# Side-chain swaps in a minibinder against a Paenibacillus MarR family regulator

The surface covered by this binder was mostly helical, with a patch of aromatic and aliphatic side chains beside a short loop and a stretch rich in arginine and lysine. It belonged to a DNA-binding MarR family transcriptional regulator from Paenibacillus. All structures and binding effects described here were predicted by computation, and none was measured.

Target sequence: MYLIKWIFTTVRREIETALRPLGLTSPQSQTLYILAMSPGVTNTDLEKLLLIDKSSVTSLVNGIVKKNWAVRKSHPEDARMKQIYLTEEGLEIHKTAERTIEAIKSSVGETLSVGESETLRGLLKKILHDYRYANTRV

Starting minibinder, 86 residues: MSDASRELIRRIRRAVERAADDDDSPSLAALAAKLRVVEESGEPDIEVLEEALEAFEDDVSDYLDPRSGAVAVGLLELVIERARRQ

Predicted complex (target, then binder):
Amino acid sequence: MYLIKWIFTTVRREIETALRPLGLTSPQSQTLYILAMSPGVTNTDLEKLLLIDKSSVTSLVNGIVKKNWAVRKSHPEDARMKQIYLTEEGLEIHKTAERTIEAIKSSVGETLSVGESETLRGLLKKILHDYRYANTRV
Amino acid sequence: MSDASRELIRRIRRAVERAADDDDSPSLAALAAKLRVVEESGEPDIEVLEEALEAFEDDVSDYLDPRSGAVAVGLLELVIERARRQ
């Protein structure tokens, strides 16, 4: 249990450190990902997706707009509802962040053989199944 | 559906494929095949997308990008909502 938490925390910190030179916070990186996968979301959508309050969403969106990573467009049905879209620069930063995160993820357990990696995955899934099995049986 | 929604579907399909392989699950393998049809056609299939949403009760979310785990459920729900309005 402690080792699992320590590995997870270490990997998360590596990701945060790697994103810092790009000028990205973790919430900004997550917001760019959302905008890449669902262009035109509103602040209300971001509140729900990010599970943060309205003022935090406003600050977050203002920051990425100021950096020219996103723009706001008036909603066709309600001009007060702004839809948020990535710019070309925002898409490029998102892709760079994605490559950076993927490189860190793929380095996890590099010292393990293929057989060791498969065994570890199986053991972790076995542990995880104990928590899920009681809920999924019904 | 949009190119962005198609990319989300592709990522979910890959996660379902990995889960199906690891669990030897015929039902997840069948779901992955249905998601590939949605991905290739670009036409939303609400029943298939709702089945994919239920797969996050299995361990499929563990095969997604860590940034996308909890967010993927919400994004898929948005794709379904948009499809229902059409």

Each trial altered the running best, initially the starting design, and its swaps were carried forward only if predicted binding improved. Swaps always refer to binder residues.

Trial 1. L8A/L75F changed two leucines: L8 in helix 1 grazed target Y33 and M37, while L75 in helix 5 rested against both and against target L49. Given this pair, the model expected diminished binding. No reliable pose emerged. Lost bulk at position 8 or crowding at 75 could have been responsible, but the effects were not separated.

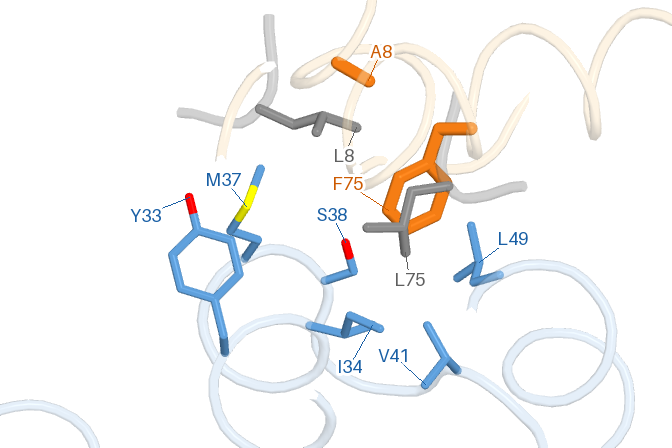
L8A/L75F near target Y33, M37 and L49, with old side chains in gray, new ones in orange and target residues in blue. Dashes in these pictures mark polar contacts in a single prediction; the description keeps to bonds found in a majority of the models.

Trial 2. A4E replaced a helix 1 alanine that sat against target M37 and P39. The mutant was predicted to bind less avidly than the running best. It could not be placed with confidence, perhaps because this nonpolar spot suited a methyl group better than a long, charged side chain.

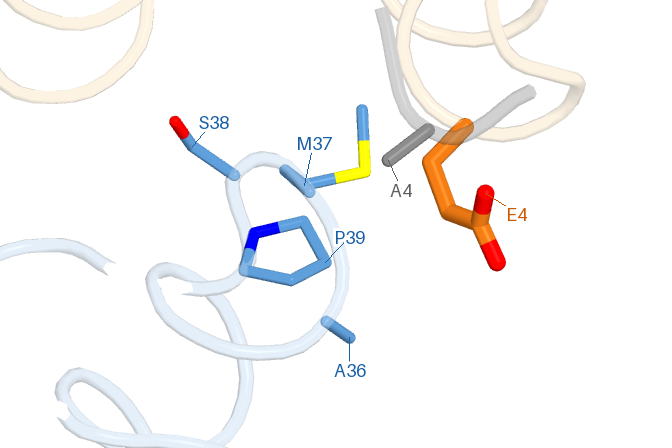
A4E beside target A36, M37, S38 and P39.

Trial 3. D22E/P66W altered D22 in helix 1, which formed salt bridges with target R121 and K125, and P66 in helix 5, which touched target K105. In the model, this form gripped the target about as tightly, and it was not kept. E22 only brushed target R121, while W66 lay against target F8. A new nonpolar contact may have offset the lost charge pairs.

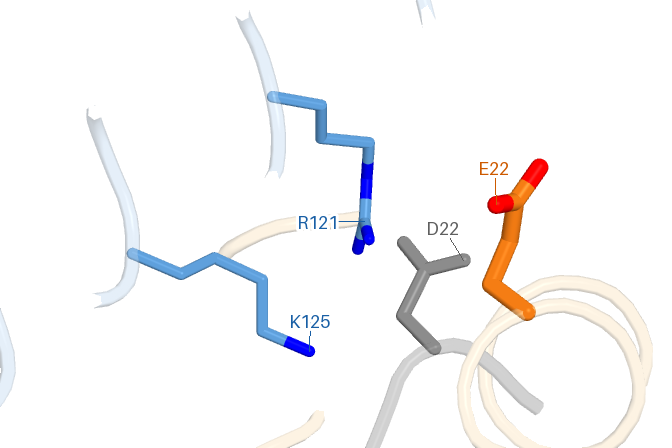
D22E with target R121 and K125.

Trial 4. V71N put an amide in place of a helix 5 valine that leaned on target I34. Once it was introduced, the computed interaction persisted largely unaltered, so valine stayed. N71 still touched target I34, which may have sufficed here, although binder R67 lost its backbone hydrogen bond to target Q30.

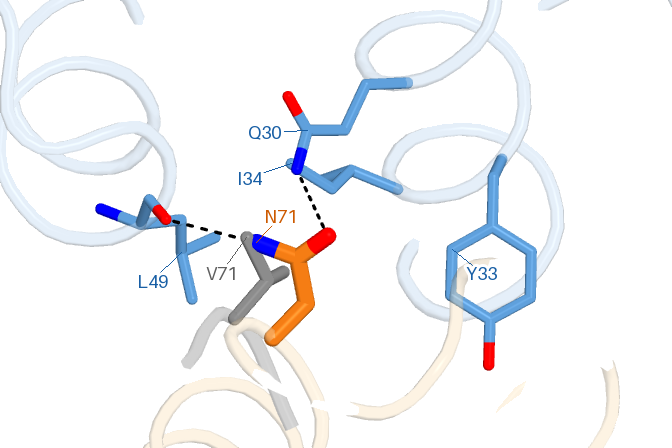
V71N among target Q30, Y33, I34 and L49.

Trial 5. R11W removed a helix 1 arginine that lay along target M37 and paired with target E98. The change seemed to hurt predicted binding. The model offered no dependable pose, but tryptophan cannot form a salt bridge, so losing the charge pair was a plausible cause.

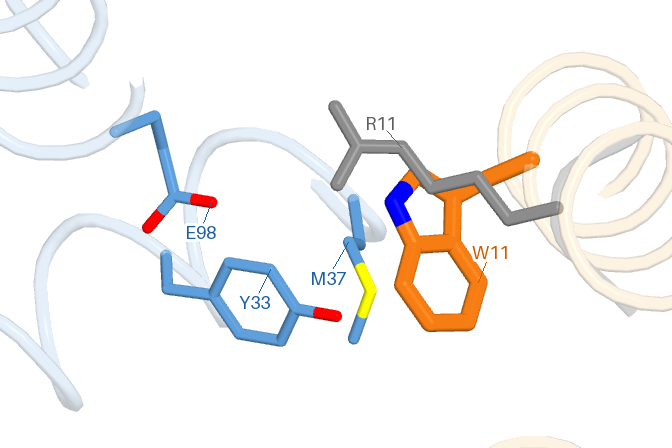
R11W near target Y33, M37 and E98.

Trial 6. A4E/E57G combined the earlier swap beside target M37 and P39 with one in helix 3, where E57 had no consistent target contact. Given both, the model expected reduced binding. The pose was uncertain. A4E had already been unfavorable alone and could explain the result, leaving the effect of glycine unknown.

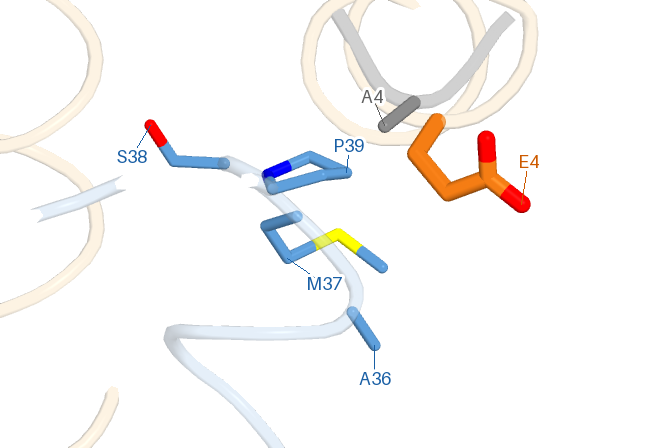
A4E, overlaid on the earlier design's pose, near target M37 and P39.

Trial 7. S68E lengthened a helix 5 serine that touched target Y33. The mutant was expected to bind more avidly and became the running best. E68 kept that contact, and elsewhere binder D21 gained a salt bridge with target R121. Glutamate's methylene groups may have fitted the tyrosine ring well enough to outweigh the like charge of nearby target E98.

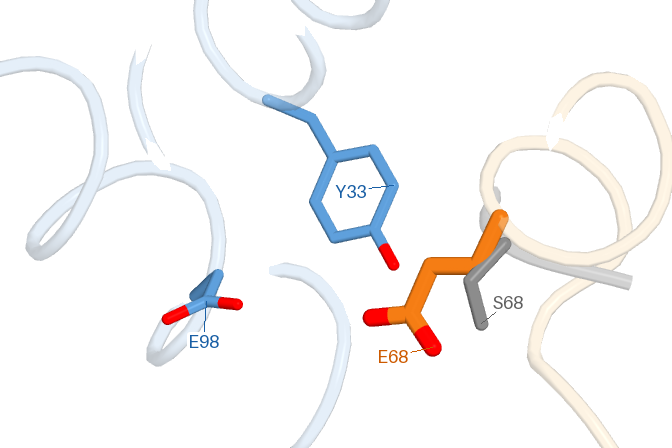
S68E beside target Y33 and E98.

Trial 8. R82M replaced the helix 5 arginine that hydrogen-bonded to S38 in the target's loop. This form gripped the target far less tightly in the prediction. No trustworthy pose was found. Methionine is long and flexible, like arginine, but its side chain donates no hydrogen bond, which suggested that the polar tip mattered.

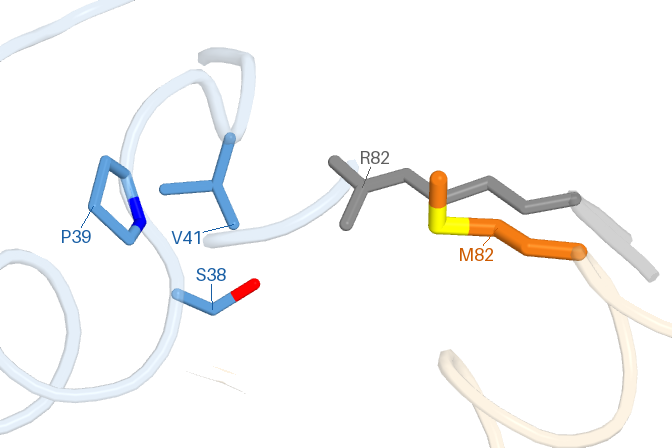
R82M near target S38, P39 and V41.

Trial 9. E68D shortened the glutamate lying against target Y33 by one methylene. With it in place, the modelled interaction weakened. D68 hydrogen-bonded to that tyrosine instead of packing against it, binder L8 left target M37, and several distant salt bridges rearranged. Since the charge was unchanged, glutamate's reach was probably what counted.

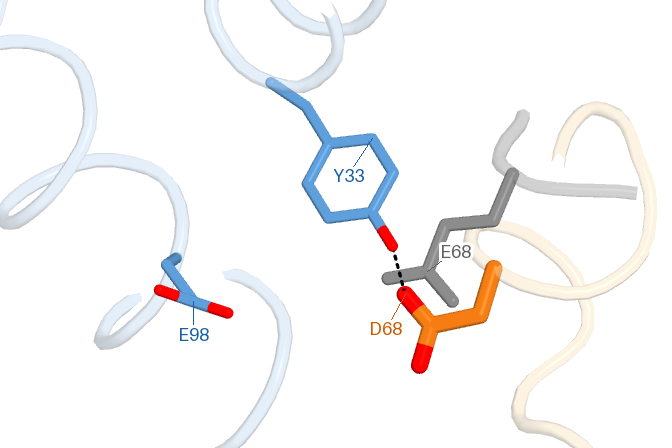
E68D with target Y33 and E98.

Trial 10. D22Q neutralized the aspartate paired with target R121. The change seemed to hurt predicted binding severely. The complex could not be modelled confidently. Because glutamate had been tolerated here, albeit alongside P66W, the negative charge was the likeliest requirement.

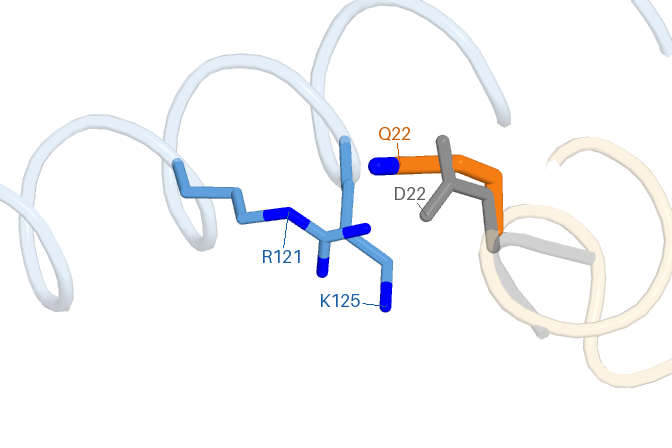
D22Q, overlaid on the earlier design's pose, near target R121 and K125.

Trial 11. D21Y/D65R replaced D21 in helix 1, which paired with target R121, and the loop residue D65, which touched target I101. Given these swaps, the model expected greatly diminished binding. It settled on no clear pose. Removing two acids and adding a base probably suited the target's nearby basic residues poorly, though neither swap could be blamed alone.

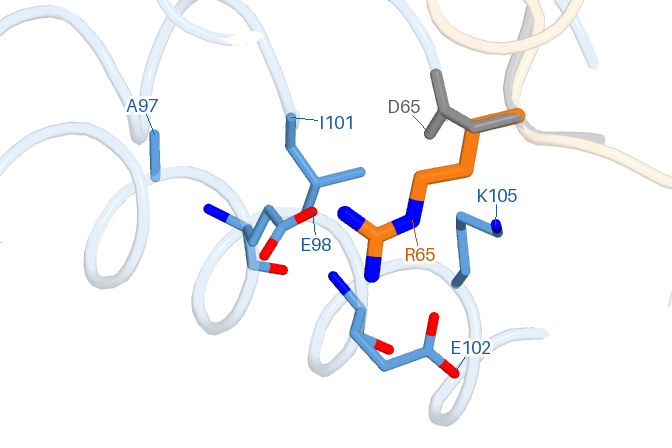
D65R, overlaid on the earlier design's pose, near target E98, I101 and K105.

Trial 12. D59F/G74L changed D59 in helix 4, a salt-bridge partner of target R132, and G74 in helix 5, which skimmed target L49. The mutant was predicted to bind far less avidly than the running best. Its placement was unresolved. The cause may have been the missing charge pair, crowding by leucine, or both.

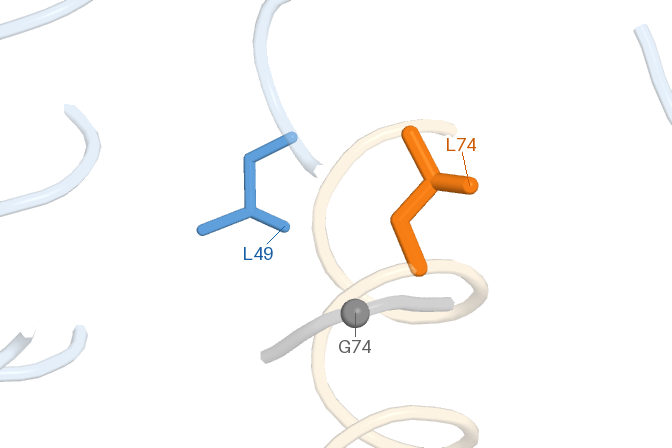
G74L beside target L49.

Trial 13. R67E reversed the charge of a helix 5 residue that touched and hydrogen-bonded to target S29. In the model, this form gripped more tightly, and R67E joined S68E in the running best. E67 made a backbone hydrogen bond with target Q30, while binder V71 gained contact with target L49. The shorter side chain may have let helix 5 seat better.

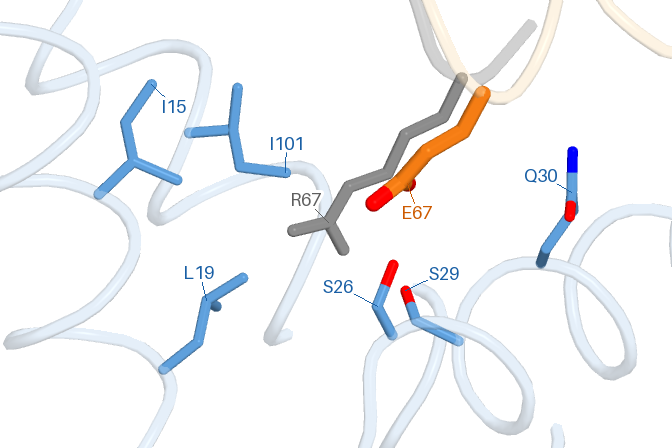
R67E among target S26, S29, Q30 and I101.

Trial 14. E68I put a branched hydrocarbon where glutamate lay against target Y33, close to target E98. Once it was introduced, the computed interaction weakened sharply. I68 still met the tyrosine, but binder V71 lost target L49, and binder Y63 lost a hydrogen bond to target R132. Taken with serine and aspartate, this suggested that the site preferred a long, unbranched side chain, even at the price of some repulsion.

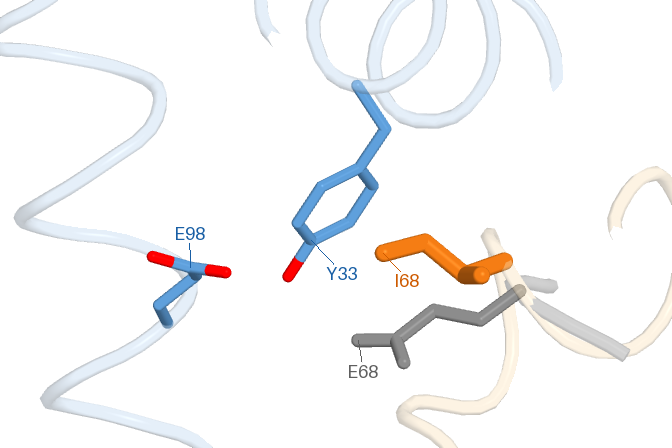
E68I next to target Y33 and E98.

Trial 15. L78V trimmed a helix 5 leucine in only glancing contact with target S38, V41, D45 and L49. The change seemed to hurt predicted binding badly. There was no reliable pose, and such light contacts did not explain so large an effect. Valine's lower preference for helices may have contributed.

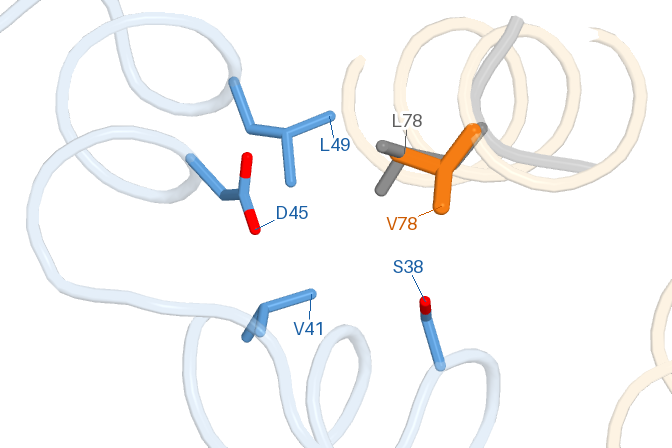
L78V, overlaid on the earlier design's pose, near target S38, V41, D45 and L49.

Trial 16. L75M exchanged the leucine nestled against target Y33, M37 and L49 for a more flexible residue. Given this swap, the model expected much poorer binding. M75 kept those neighbors and added target I34 and S38, while contacts shifted elsewhere, with binder L8 losing target M37 and binder D21 losing target R121. Leucine's compact shape may have mattered more than touching additional residues.

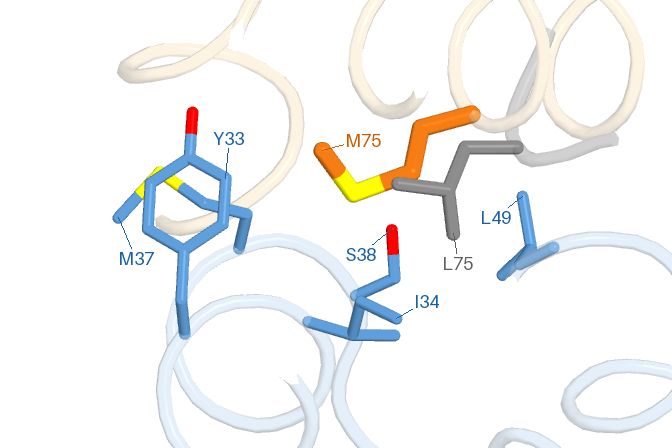
L75M among target Y33, I34, M37, S38 and L49.

Trial 17. V71N was tried again, now with the valine contacting target Q30, Y33, I34 and L49. The mutant was expected to bind far less avidly than the running best. N71 hydrogen-bonded to target Q30 and retained target I34, but no longer packed against the others. With S68E and R67E present, valine apparently filled a snugger site, so a previously neutral swap became costly.

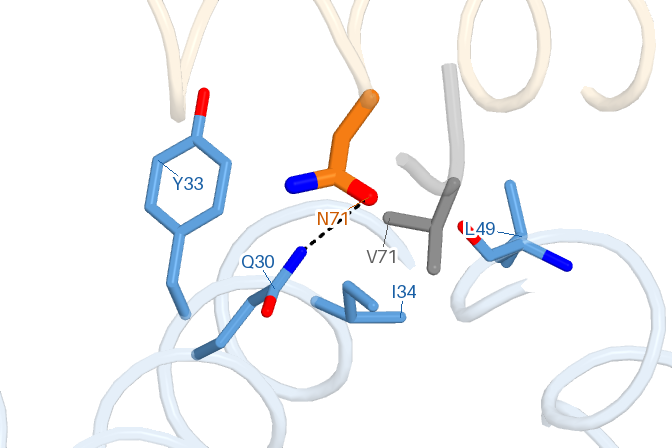
V71N with target Q30, Y33, I34 and L49.

Trial 18. L8F/D23L changed two helix 1 residues: L8, resting on target M37, and D23, paired with target R132. This form gripped more tightly in the prediction, and both swaps were kept. F8 stayed on target M37, L23 met target L128, and binder E67 hydrogen-bonded to target S26 and Q30 in place of its earlier backbone bond. Added nonpolar packing may have outweighed the lost salt bridge, but neither swap was tested alone.

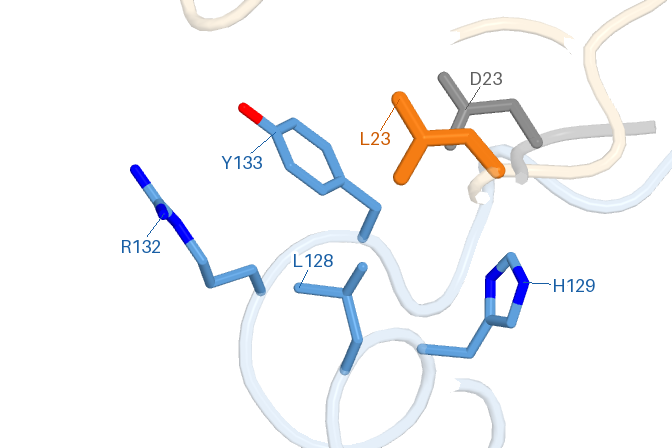
D23L near target L128, H129, R132 and Y133.

The best design overall carried L8F/D23L/R67E/S68E. It was predicted to bind far better than the start, with a confidently modelled interface.

Final sequence: MSDASREFIRRIRRAVERAADDLDSPSLAALAAKLRVVEESGEPDIEVLEEALEAFEDDVSDYLDPEEGAVAVGLLELVIERARRQ

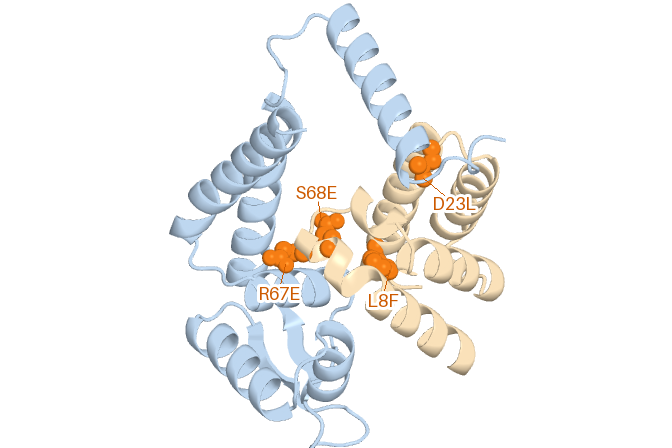
The final complex, with the target in pale blue, the binder in pale orange and the side chains changed by L8F/D23L/R67E/S68E as orange spheres.

For this target, the predictions favored closely fitting nonpolar side chains over the patch formed by its Y33, I34, M37, P39 and L49: a small alanine at binder position 4, valine at 71, and leucine at 75 and 78. Phenylalanine at 8 and leucine at 23 were favored as a pair. Around the patch, the model preferred binder arginines at 11 and 82, facing target E98 and S38, and glutamates at 67 and 68, the first for hydrogen bonds and the second apparently for its reach along target Y33.

The target's R121, K125, R132 and K105 were matched by binder aspartates at 21, 22, 24, 59 and 65, of which only D22 was tested alone. The predictions argued against stripping away that acidic complement, putting glutamate at 4 or asparagine at a well-packed 71, and shortening or branching the side chain at 68. They also disfavored seemingly conservative replacements for the leucines at 75 and 78, where being hydrophobic was not enough.